Q: The target is a winged helix family transcriptional regulator from Helicobacter pylori, and the binder is a nanobody, numbered sequentially along its chain.

Target sequence: MNVKGKKEILAPKTAQLLEYFLEHKGQIISSQALENNLWEQAIDDSTLRTYIKVLRKLLGKDCIETHKGVGYRFNPL

Starting nanobody: QVQLQESGGGLVQPGGSLRLSCAASGLTSGFYIMSWYRQAPGKERELVATTYYKDGNTQYADSVKGRFTISRDNAKNTVSLQMNSLKPEDTAVYYCNLLTKDRSSTVFYWGQGTQVTVSS

Folding the sequences together gives this model.
Amino acid sequence: MNVKGKKEILAPKTAQLLEYFLEHKGQIISSQALENNLWEQAIDDSTLRTYIKVLRKLLGKDCIETHKGVGYRFNPL
Amino acid sequence: QVQLQESGGGLVQPGGSLRLSCAASGLTSGFYIMSWYRQAPGKERELVATTYYKDGNTQYADSVKGRFTISRDNAKNTVSLQMNSLKPEDTAVYYCNLLTKDRSSTVFYWGQGTQVTVSS
């Protein structure tokens, strides 16, 4: 696939998740805090994991750490 | 309108070096992330190196660690990729990628690509 010169707009929720991570770079953020801050209603962890997967595909797998039973950390190094 | 222009690709022998450059124009705010991706024929595009705007943190794919160095010049909105100890496996089209805020939207922009060929 040729990506030459393309512009891709992030879906609003994906962008909100990324922006929250950027504001809290280096901090371990609980799954519950991510869910409560970004969604108006309860969601399950599988929904959050789907957005995390999208960000890892876009940014590289290593920039978001999974901390099992706790949450995630956006840490570019 | 944001535009990305890569340069510096070419043909080089194994063990050689190349320096890629990507200049961004049309930015209305700072960028969050600039990255280099590459795509070899018949393969999926893969992330090579990433640098973050505010703190200059960097990440590299395992296959290039120790050989490639990403650097940036924020005053010129330019990112470079120094590629040393090149191998035939590094042959690919290299794309600059920018994640930034464009008005109220968060947007990825892709450059045109520059060919790197490592062959004897």

A: All structures and binding outcomes here come from computation, not measurement.

Q: What does L99Q in CDR3 do?

A: It gives a far poorer predicted binder. The binder's Leu99 rests against the target's Leu10 and Leu18, while the glutamine variant has no reliable placement. A polar amide probably suits this greasy patch badly.

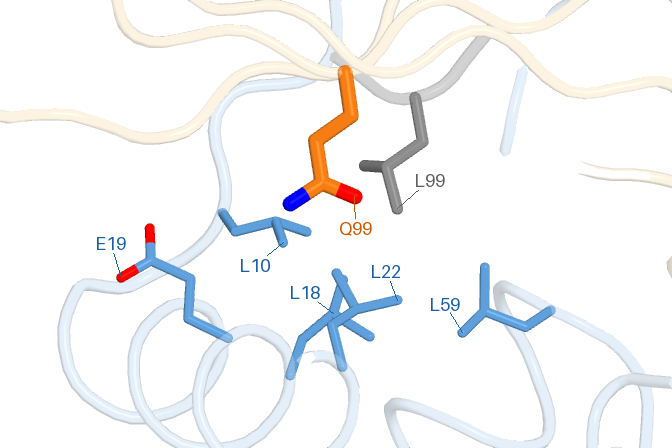
L99Q near target Leu10 and Leu18, with the old side chain gray, the new one orange and target residues blue. Throughout, dashed lines are the polar contacts of just the one model drawn; a bond that most other predictions lack is treated as absent in the text.

Q: And Y109N, also in CDR3?

A: It scores level with the baseline. Tyr109 lies against target Lys7, and asparagine hydrogen-bonds to that lysine instead, so the ring seems dispensable. The starting design remains the baseline.

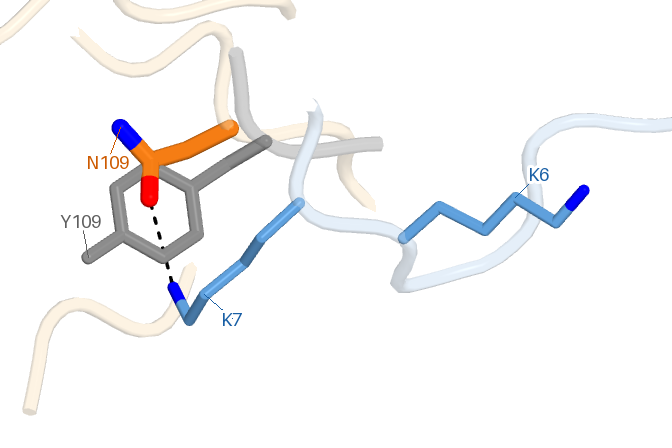
Y109N beside target Lys6 and Lys7.

Q: How does Y52F in CDR2 fare?

A: It is a better predicted binder and becomes the baseline. Tyr52 touches target Pro76, whereas phenylalanine also reaches Leu59 and Phe74. Shedding the hydroxyl probably lets the ring settle among these nonpolar residues. In CDR1, Phe31 gains contact with target Glu19 and Leu22 as Tyr32 leaves Leu22.

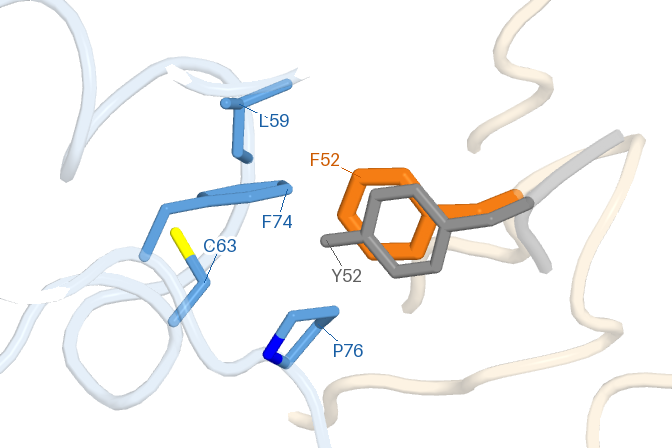
Y52F with target Leu59, Phe74 and Pro76.

Q: What about N57E in the same loop?

A: It scores below the baseline. Asn57 hydrogen-bonds to target Lys25 and leans on Pro76 and Leu77. Glutamate forms a salt bridge with Lys25 but gives up the other two contacts. The binder's Asp55 already pairs with that lysine, so a second acid may add little.

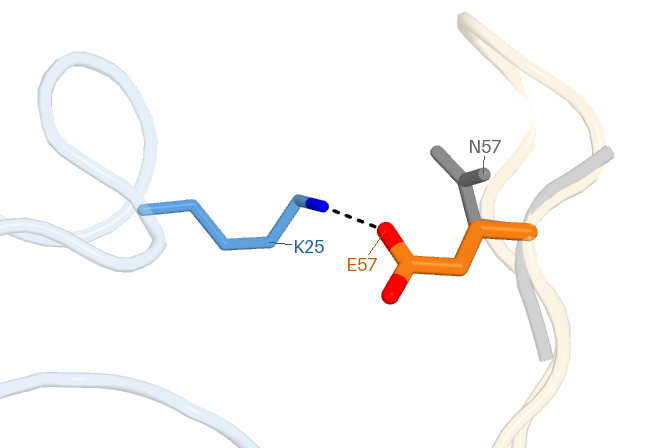
N57E near target Lys25, with the old binder laid onto the new pose.

Q: Does Y109F change anything?

A: Predicted binding is about the same, and the edit is not kept. Either ring lies against target Lys7, which suggests the hydroxyl contributes little.

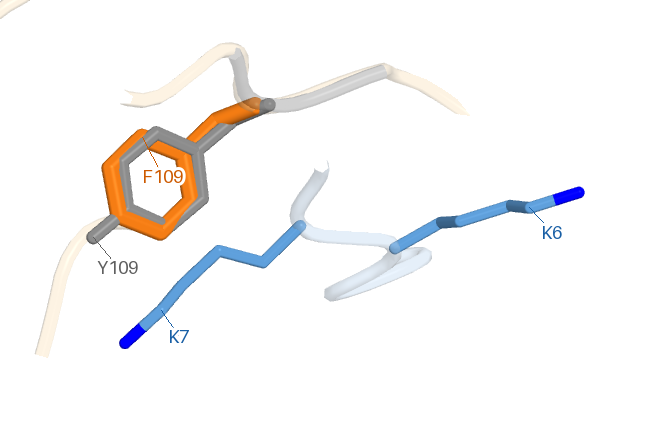
Y109F next to target Lys6 and Lys7.

Q: What happens with F31L, D55N, V107M and Y109H together?

A: The variant scores far below the baseline, and its position on the target is uncertain. In the baseline, Phe31 touches target Glu19 and Leu22, Asp55 pairs with Lys25, Val107 meets Lys7 and Ile9, and Tyr109 meets Lys7. Neutralizing Asp55 removes a charge pair, but the loss cannot be pinned on one edit.

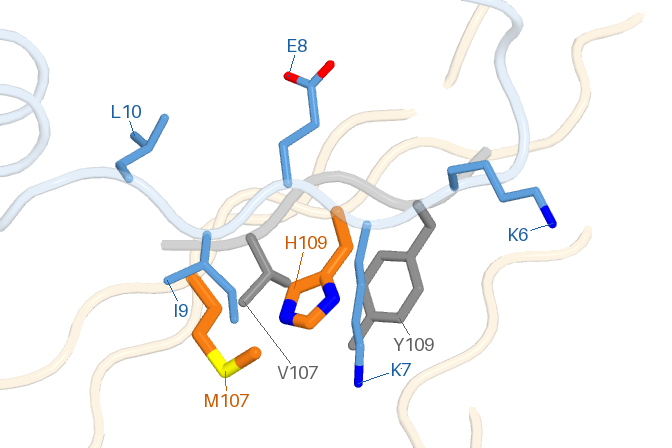
V107M and Y109H along target Lys6 to Leu10.

Q: How about K101R in CDR3?

A: It scores on a par with the baseline, which stays. Arginine, like lysine, lies against Glu19 on a target helix and forms a salt bridge with it. Either positive side chain appears to serve.

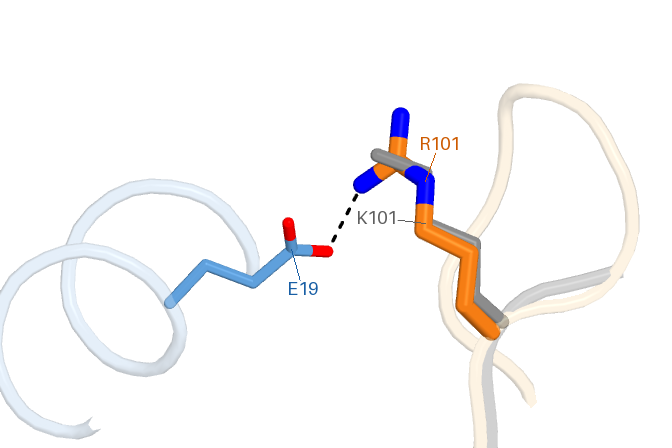
K101R facing target Glu19.

Q: What does F52V do?

A: It makes a poorer predicted binder. Phe52 spans target Leu59, Phe74 and Pro76, but with valine no dependable complex emerges. Valine is nonpolar too, so the likely problem is its shorter reach.

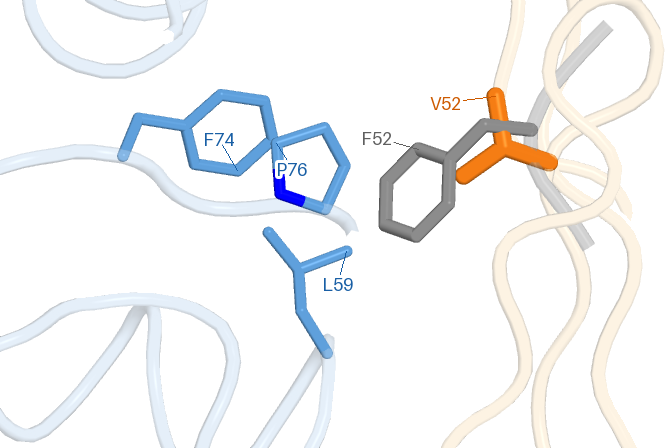
F52V with target Leu59, Phe74 and Pro76.

Q: And the combination N57S, Q59R, L99M and K101L?

A: This is a much poorer predicted binder, with no clear binding arrangement. The edits disturb Asn57's hydrogen bond to target Lys25, Gln59's bonds to the backbone of target Asp62 and Cys63, and Leu99's contact with Leu18. Leucine at 101 also cannot form the Glu19 salt bridge. Their separate costs are unknown.

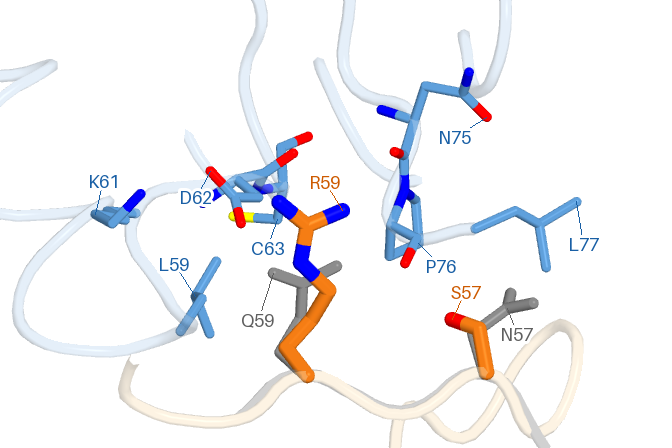
Q59R and N57S near target Asp62, Cys63, Pro76 and Leu77, with the variant laid onto the earlier design's pose.

Q: What comes of S35R, F52L, D102Q and V107T?

A: Together they score below the baseline. In CDR1, Arg35 reaches target Leu59 and the backbone of Leu58, where serine makes no lasting contact. Thr107 keeps valine's contacts with Lys7 and Ile9 and adds Glu8. However, Leu52 trades Leu59 and Phe74 for Lys25, Gln102 loses aspartate's salt bridge to Lys7, and framework Tyr37 loses its hydrogen bond to Leu58. These losses may outweigh the gains.

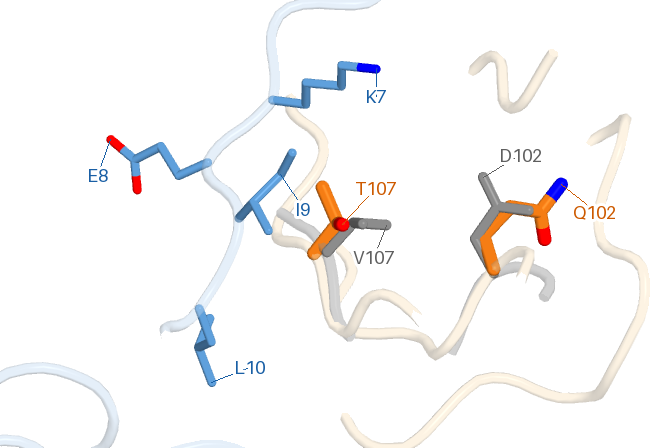
V107T and D102Q along target Lys7 to Leu10.

Q: How do N57F, Q59F, K101N and V107N fare?

A: They score far below the baseline and leave the pose unresolved. The phenylalanines cannot make the side-chain hydrogen bonds of Asn57 and Gln59, Asn101 has no charge to offer target Glu19, and Asn107 puts a polar group where valine meets Ile9. Any of these could contribute.

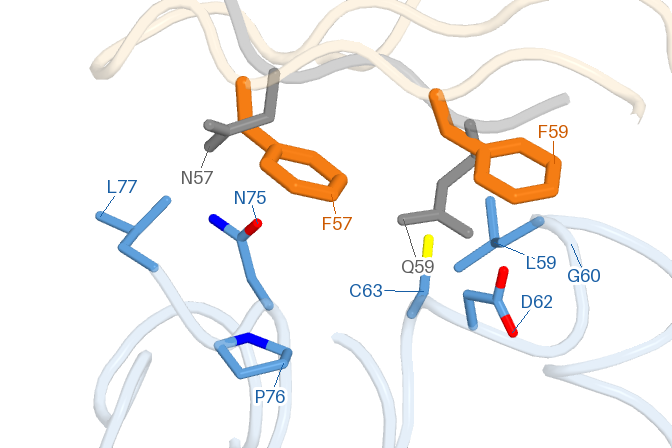
Q59F and N57F near target Asp62, Cys63, Pro76 and Leu77.

Q: What about F108M in CDR3?

A: It scores above the baseline and replaces it. Both residues make a backbone hydrogen bond with Glu8 on a target strand and nestle against Glu8, Leu10 and Leu58. Those unchanged contacts do not explain the gain. Flexible methionine may fit more comfortably, and the binder's Leu99 now touches Leu10 again.

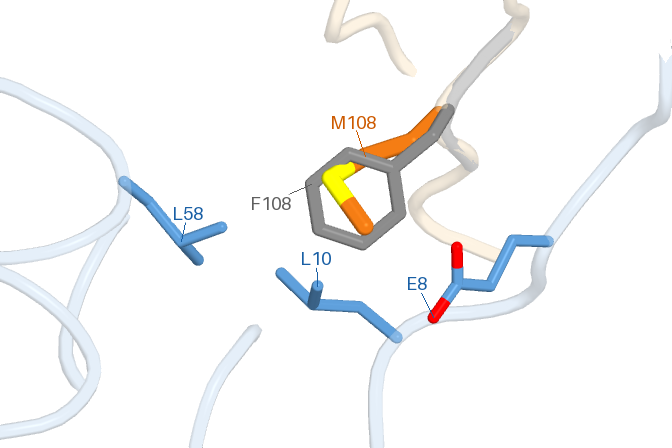
F108M among target Glu8, Leu10 and Leu58.

Q: What do T50V, F52L, T58H and Y109F do together?

A: The result is a poorer predicted binder. In CDR2, Val50 touches target Leu59 but loses threonine's hydrogen bond to its backbone, and Leu52 keeps only Pro76 of phenylalanine's partners. Position 58 still just grazes Leu77, and position 109 stays against Lys7. Y109F is neutral alone on an earlier baseline, so suspicion falls on the CDR2 edits.

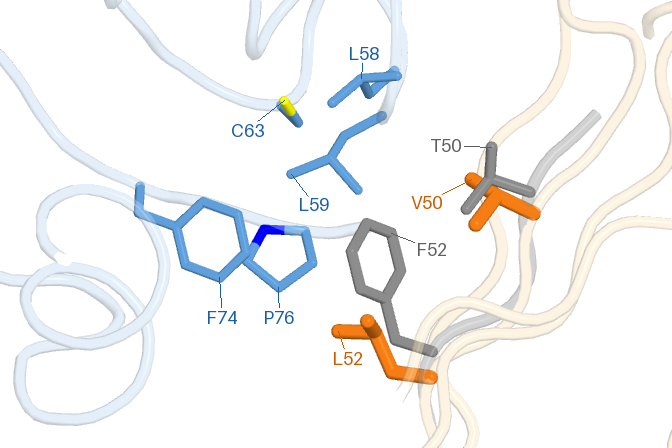
F52L and T50V near target Leu59, Phe74 and Pro76.

Q: And I33M, K101R, T106I and Y109P?

A: This variant is a better predicted binder, and all four edits enter the baseline. The pose shifts, and in CDR1 Met33 meets target Leu22 and Pro76, where isoleucine meets Leu59. Ile106 keeps threonine's backbone bond to Leu10 and its contacts with Leu10 and Ala15, but rests against Glu19 instead of hydrogen-bonding to it. Arg101 preserves the Glu19 salt bridge, while Pro109 only brushes Lys6 and Lys7.

Tyr32 also takes over from Phe31 at Glu19 and Leu22, hydrogen-bonding to the glutamate. Better nonpolar coverage of the helix may help, but no single edit can take the credit.

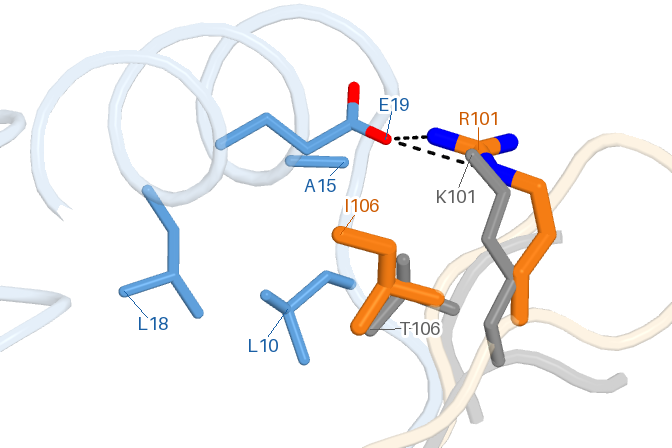
T106I and K101R with target Leu10, Ala15, Leu18 and Glu19.

Q: What does M108A do?

A: It scores far below the baseline. Met108 touches target Glu8, Leu10, Leu58 and Leu59, while alanine retains only Leu58. The backbone bond to Glu8 disappears too, as does Tyr37's hold on Leu59. A large side chain here probably fills the space between the leucines and steadies the strand pairing.

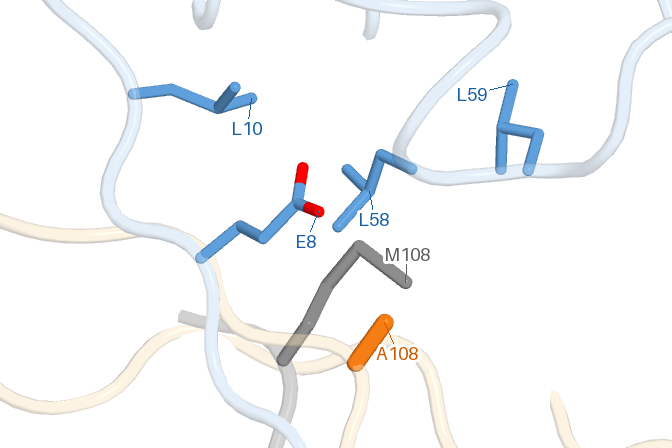
M108A among target Glu8, Leu10, Leu58 and Leu59.

Q: How about Y32Q, S105R, V107A and M108A?

A: The variant is a far poorer predicted binder, with no trustworthy placement. It removes Tyr32's ring from target Glu19 and Leu22, enlarges Ser105 at the edge of Ile9, and trims Val107 beside Lys7 and Ile9. M108A is very costly alone and could account for the result.

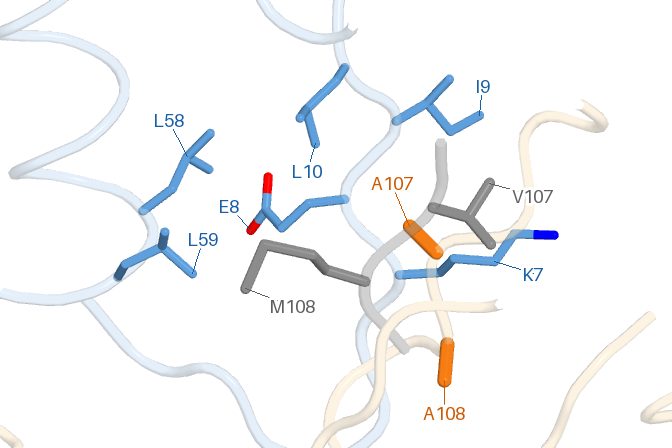
M108A and V107A near target Lys7 to Leu10, Leu58 and Leu59, with the variant laid onto the earlier design's pose.

Q: Which design comes out best overall?

A: The one carrying I33M, Y52F, K101R, T106I, F108M and Y109P. It is a far better predicted binder than the start, though its modelled interface is only moderately certain.

Final nanobody: QVQLQESGGGLVQPGGSLRLSCAASGLTSGFYMMSWYRQAPGKERELVATTFYKDGNTQYADSVKGRFTISRDNAKNTVSLQMNSLKPEDTAVYYCNLLTRDRSSIVMPWGQGTQVTVSS

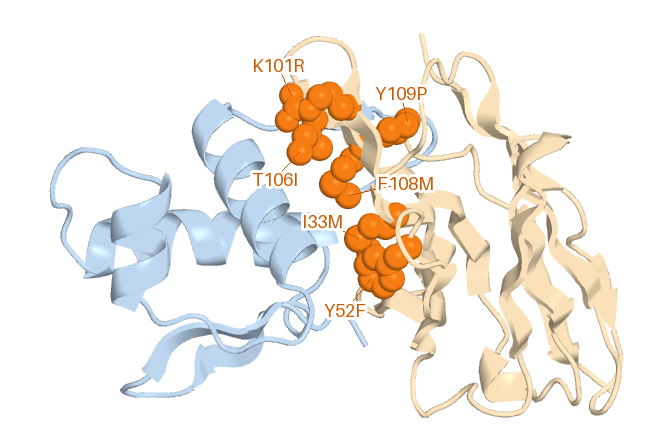
The final complex, with the target pale blue, the binder pale orange and side chains that differ from the start as orange spheres.

Q: What does this target want from a binder?

A: The predictions favor a binder that runs along the target's Gly5 to Leu10 stretch, making backbone hydrogen bonds through residues 106, 108, 110 and 111, and covers the neighboring leucines. Position 108 needs a sizable nonpolar side chain, with methionine ahead of phenylalanine and alanine doing badly. At 99, leucine against target Leu18 is much preferred to glutamine. At 52, beside target Pro76, phenylalanine beats tyrosine and valine.

Around that core, the best design pairs binder Arg101 with target Glu19, Asp55 with Lys25 and Lys54 with Glu23. Lysine also serves at 101, and position 109 tolerates varied side chains. The predictions argue against shrinking the nonpolar anchors, making them polar, or giving up close contacts for an extra salt bridge, as N57E does.